Nanobody mutants against a glutaredoxin-like protein

The target, a glutaredoxin-like protein or possibly one domain of it: MSTNRRILTKKTENISNFINNYHSDVINEVEESITNNRVVVVGMAYNPHVSKVNKVLGEQGVQFKYLEYGSYFSMWSQRLSIKMFTGFPTYPQVFVDGTLIGGCDDTIKELNEGTLFNDLKKK

The starting nanobody, numbered sequentially along its chain: QVQLQESGGGLVQPGGSLRLSCAASGSITSSNTVGWYRQAPGKQREPVAISDGKGKTEYAEPVKGRFTISRDNAQNKVYLQMNSLKPEDTAVYYCWLWDNDRLEESWGQGTQVTVSS

Every structure and change in binding here is a computational prediction, unconfirmed by measurement.

1. Is the nanobody swap L103D predicted to harm binding? Yes, severely. In the starting design, which is the parent sequence until a mutant improves on it, this CDR3 leucine rests against the target's helical residues K52 and K55. With aspartate, no reliable pose emerges. An acid might seem a natural partner for lysines, but their side chains have long hydrocarbon stems, and covering those is probably what matters here.

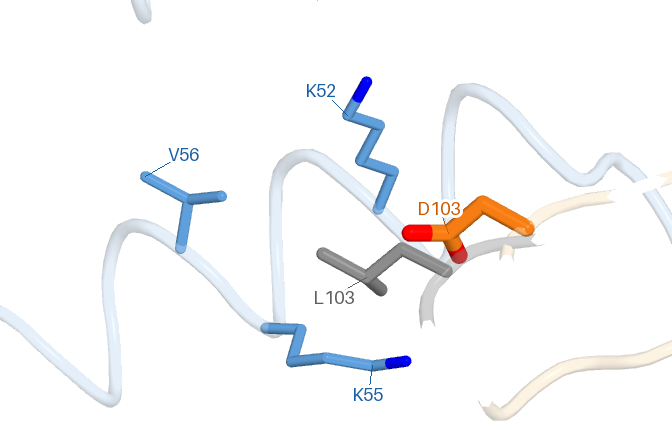
L103D beside target K52, K55 and V56, with the old side chain gray, the new one orange and target residues blue. Here and below, any dashes link polar atoms that lie close in one sampled model; only those that persist from model to model count as bonds in the text.

2. Is the predicted effect of N100Q on affinity enhancing, neutral or detrimental? Strongly detrimental. N100, in CDR3, has a backbone hydrogen bond with target K55, whereas the mutant cannot be placed on the target with confidence. Glutamine keeps the amide but adds a carbon, so the loop may depend on asparagine's compact shape.

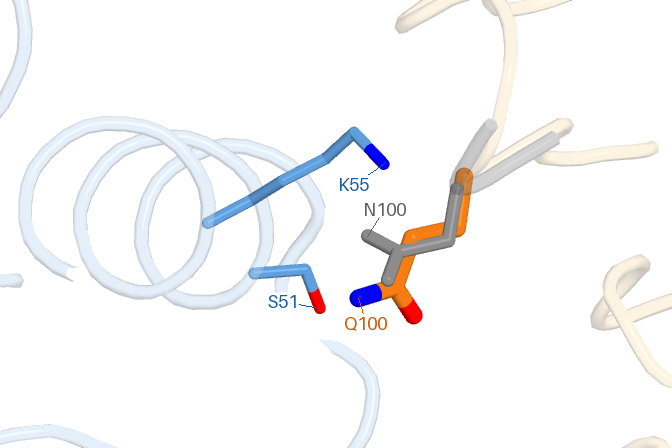
N100Q near target S51 and K55.

3. Would E58Y be expected to bind better or worse than the parent sequence? Far worse. This CDR2 glutamate hydrogen-bonds to Y46 and S71 in the target's loops and lies against Y46 and F73. Tyrosine yields no dependable complex. A rigid ring probably cannot stand in for a flexible carboxylate that accepts hydrogen bonds, even with aromatic neighbors.

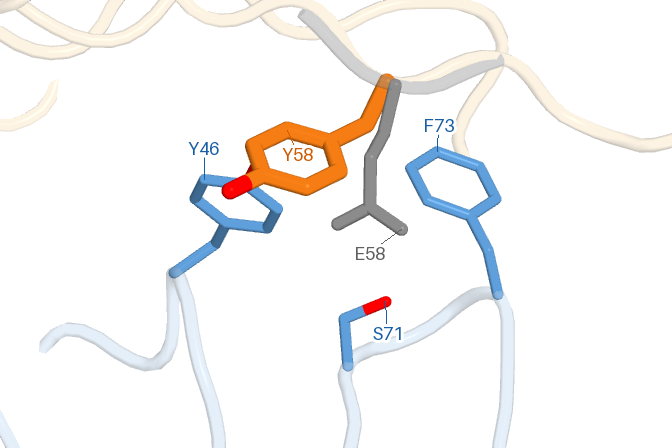
E58Y, with the mutant overlaid on the earlier pose, near target Y46, S71 and F73.

4. Is W96Y deleterious to predicted binding? No, it is about neutral, and W96 stays. The CDR3 tryptophan sits against target P48, which the smaller tyrosine only grazes. The nanobody's E105 comes into contact with that proline in the mutant, perhaps making up the difference.

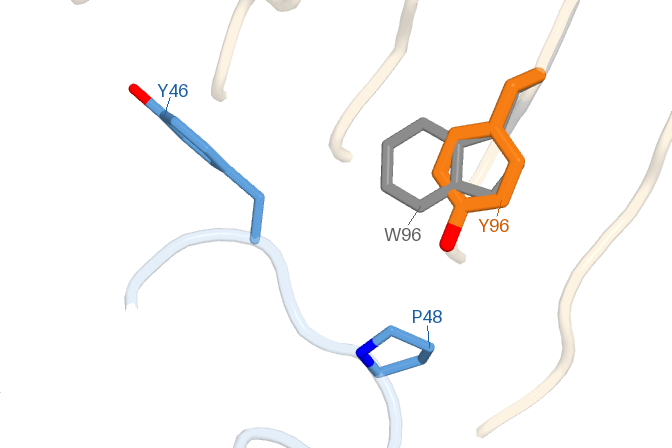
W96Y near target Y46 and P48.

5. How should the computed effect of Y59S on affinity be classed? As enhancing, and this mutant becomes the parent sequence. Position 59, in CDR2, only brushes target F73, whether it holds a bulky tyrosine or a small serine. The contacts do not explain the gain.

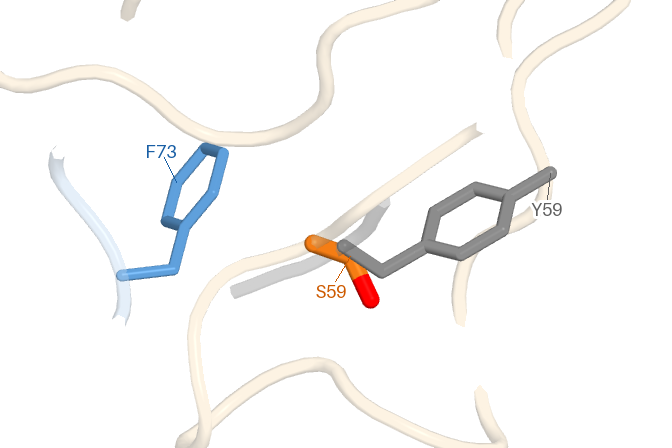
Y59S near target F73.

6. Does N100Y bind better or worse than the parent sequence in the prediction? Much worse. The tyrosine lies against target S51 and K55, but the backbone hydrogen bond to K55 is gone, as is the bond from the nanobody's E58 to target Y46. Glutamine also fared badly here, which suggests that a larger side chain disturbs the fit even when it finds surface to touch.

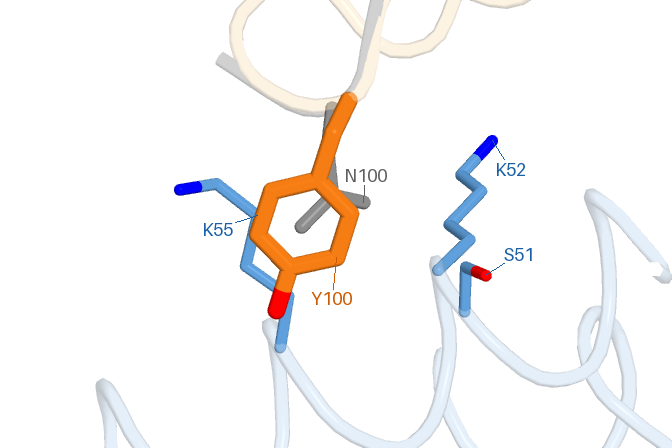
N100Y among target S51, K52 and K55.

7. Is I50M expected to weaken binding? No, it is advantageous and is carried forward with S59. At this CDR2 position, isoleucine and methionine both nestle against the target's aromatic Y46, Y72 and F73. In the mutant, the nanobody's T33, D52 and K56 also reach Y46, although N100 loses its backbone hydrogen bond to target K55. Unbranched, flexible methionine may mold better to the rings and let its neighbors close in.

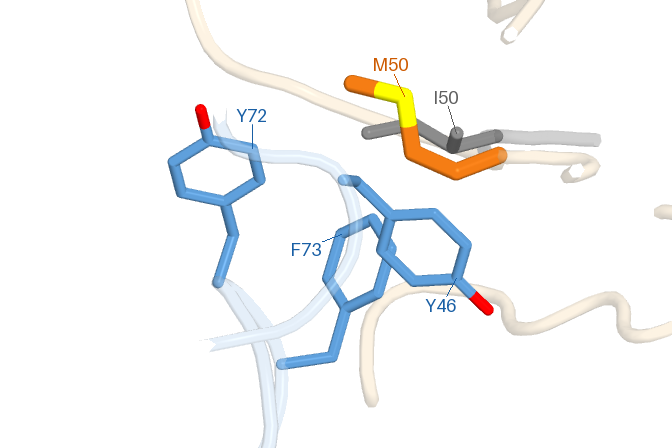
I50M with target Y46, Y72 and F73.

8. Does E58W enhance predicted affinity, leave it alone or reduce it? It reduces it sharply. Tryptophan lies against target Y72 and F73, but the hydrogen bonds to Y46 and S71 disappear and the nanobody adopts a different pose. As with tyrosine, a large ring seems a poor replacement for glutamate's shape and polar tip.

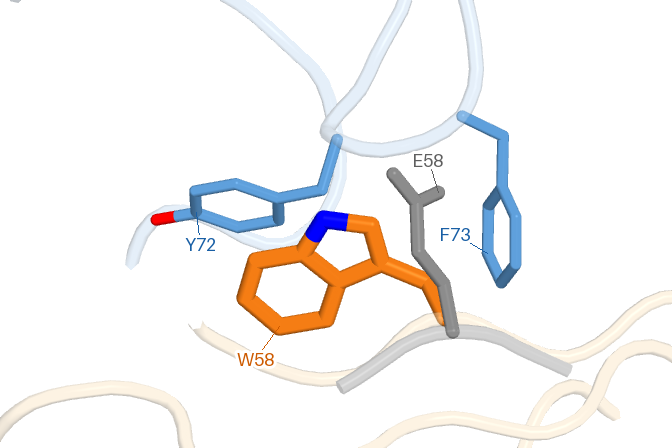
E58W near target Y72 and F73, with the earlier nanobody overlaid on the new pose.

9. Would L103P be modelled as a better or worse binder than the parent sequence? A far worse one. Where leucine leans on target K52 and K55, proline leaves no trustworthy pose to inspect. Like aspartate, it probably lacks the nonpolar reach to cover the lysine stems, and its ring may also strain the CDR3 backbone.

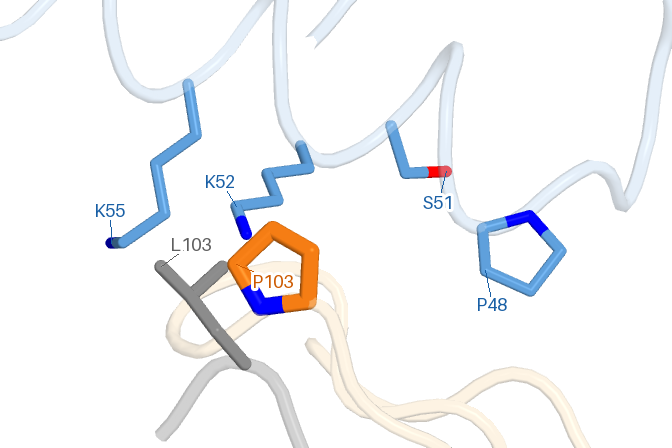
L103P, with the mutant overlaid on the earlier pose, near target P48, S51, K52 and K55.

10. Does D101G damage predicted binding? Yes, badly. This CDR3 aspartate forms a salt bridge with target K55, which glycine scarcely contacts. The nanobody's N100 also comes away from K55, and E58 loses its hydrogen bond to target Y46. The missing charge pair is the likely cause, though glycine could also loosen the loop.

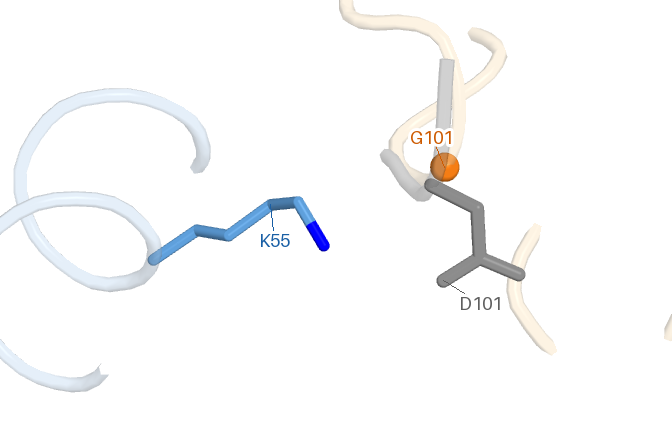
D101G beside target K55.

11. Is T33W computed to be enhancing, neutral or detrimental for affinity? Strongly enhancing, so it joins M50 and S59 in the parent sequence. The CDR1 threonine meets only target Y46, while tryptophan stretches across Y46, N47 and S51. The nanobody's W98 and N100 both gain hydrogen bonds to S51. In exchange, its K56 loses contact with Y46 and a salt bridge with target E68, and its E58 no longer hydrogen-bonds to Y46. The broad ring appears to fill vacant space and settle CDR3 against the helix, outweighing those losses.

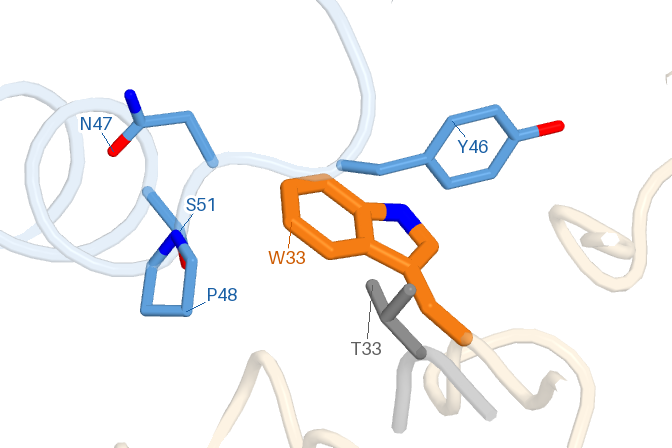
T33W with target Y46, N47, P48 and S51.

12. Is S59T predicted to bind better or worse than the parent sequence? Neither; it is about the same, and serine is kept. Both residues merely skim target F73, so threonine's extra methyl group apparently finds little to do.

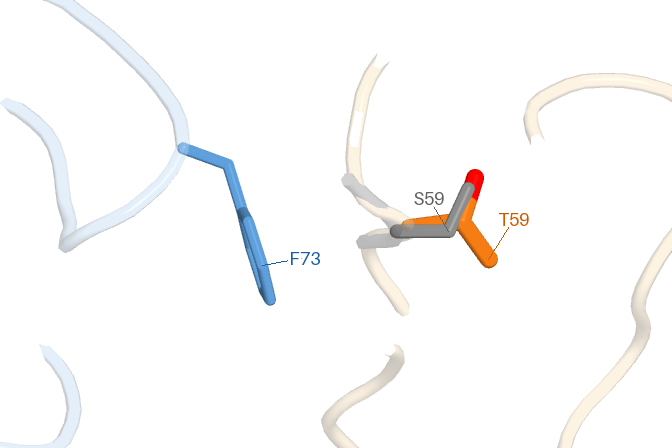
S59T near target F73.

13. Is S59N expected to be deleterious to binding? No, it is roughly neutral, and the parent sequence stands. Asparagine offers an amide in place of a hydroxyl, but it remains just as marginal to target F73 and gains no hydrogen bond across the interface.

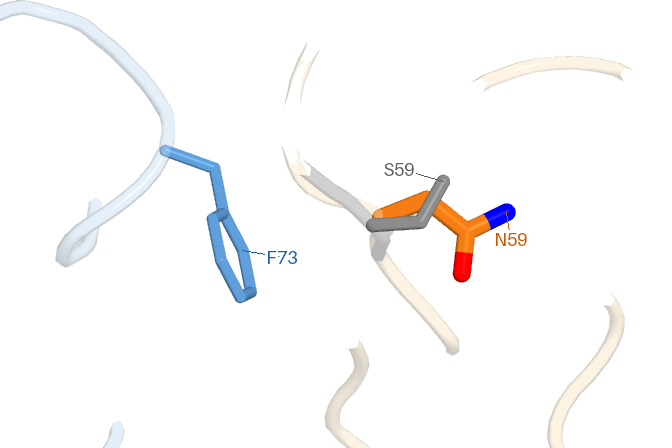
S59N near target F73.

14. How does S59A rate for predicted affinity? About neutral, so serine remains. Alanine has the same glancing contact with target F73, suggesting that the hydroxyl is dispensable. With serine, threonine, asparagine and alanine all alike, the earlier gain probably came from removing tyrosine.

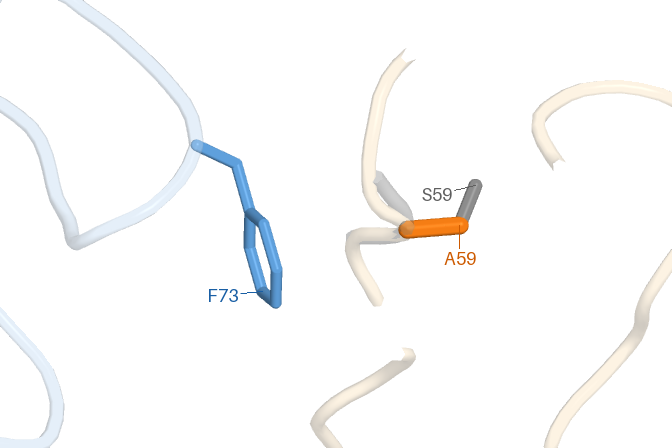
S59A near target F73.

15. Would L103I be expected to bind better or worse than the parent sequence? About equally well, and leucine is retained. Isoleucine preserves the contacts with target K52 and K55. Set beside aspartate and proline, this suggests that the site needs a sizable hydrophobic side chain but tolerates a change in branching.

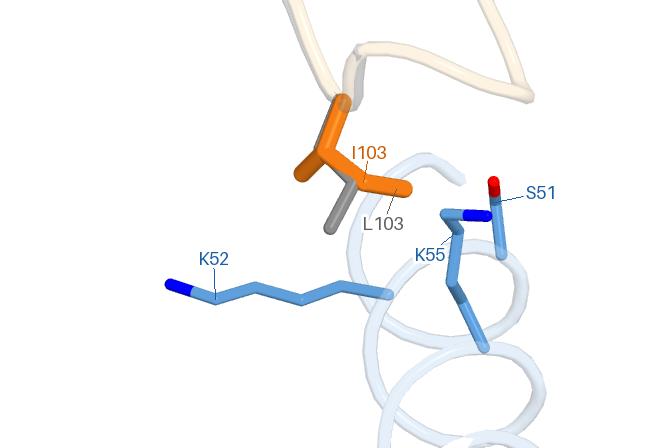
L103I among target S51, K52 and K55.

16. Is W98L harmful to predicted binding? Yes, it is deleterious, and W98 stays. The CDR3 tryptophan covers target P48 and S51 and hydrogen-bonds to S51, whereas leucine reaches only P48. The nanobody's D101 gains a backbone hydrogen bond with target K55, but that apparently cannot offset losing the ring's breadth and its bond to serine.

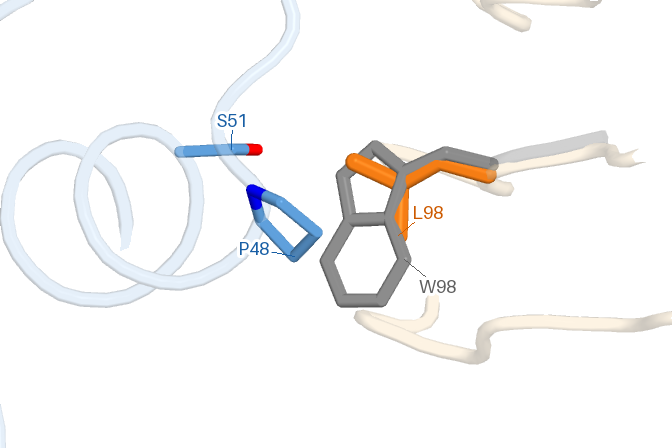
W98L near target P48 and S51.

The best design overall carries T33W, I50M and Y59S. It has a confidently modelled interface and is predicted to bind far better than the starting nanobody.

Its sequence: QVQLQESGGGLVQPGGSLRLSCAASGSITSSNWVGWYRQAPGKQREPVAMSDGKGKTESAEPVKGRFTISRDNAQNKVYLQMNSLKPEDTAVYYCWLWDNDRLEESWGQGTQVTVSS

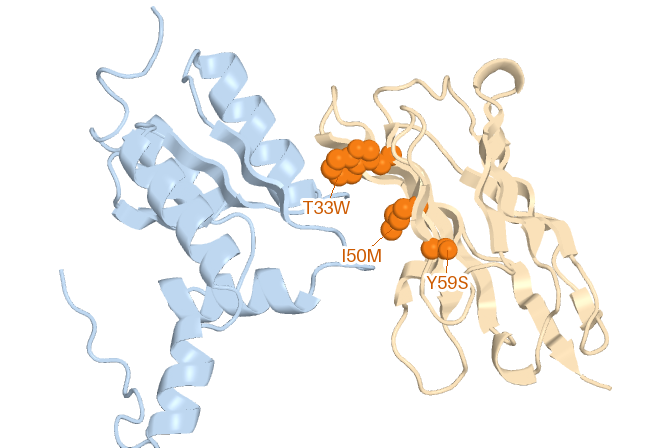
The final complex, with the target pale blue, the nanobody pale orange and the side chains that differ from the start as orange spheres.

What does this target want from a binder? Against its loop residues Y46, Y72 and F73, the predictions favor nonpolar cover, with methionine preferred to isoleucine at nanobody position 50. The nanobody's framework residues P47 and A60 and its CDR2 residue D52 also touch this patch, though they are untested. Glutamate is favored at 58, where it hydrogen-bonds to target S71, and a small residue does better than tyrosine at 59.

Toward the target's helix, the predictions favor tryptophan at nanobody position 33, spanning target Y46, N47 and S51, and another at 98, over P48 and S51. They also favor a compact asparagine at 100 to hydrogen-bond with S51, aspartate at 101 to pair with the charge of K55, and leucine or isoleucine at 103 along K52 and K55. Position 96 accepts tryptophan or tyrosine.

The swaps to avoid, by the same predictions, are aromatic rings at 58, leucine at 98, larger residues at 100, glycine at 101, and aspartate or proline at 103.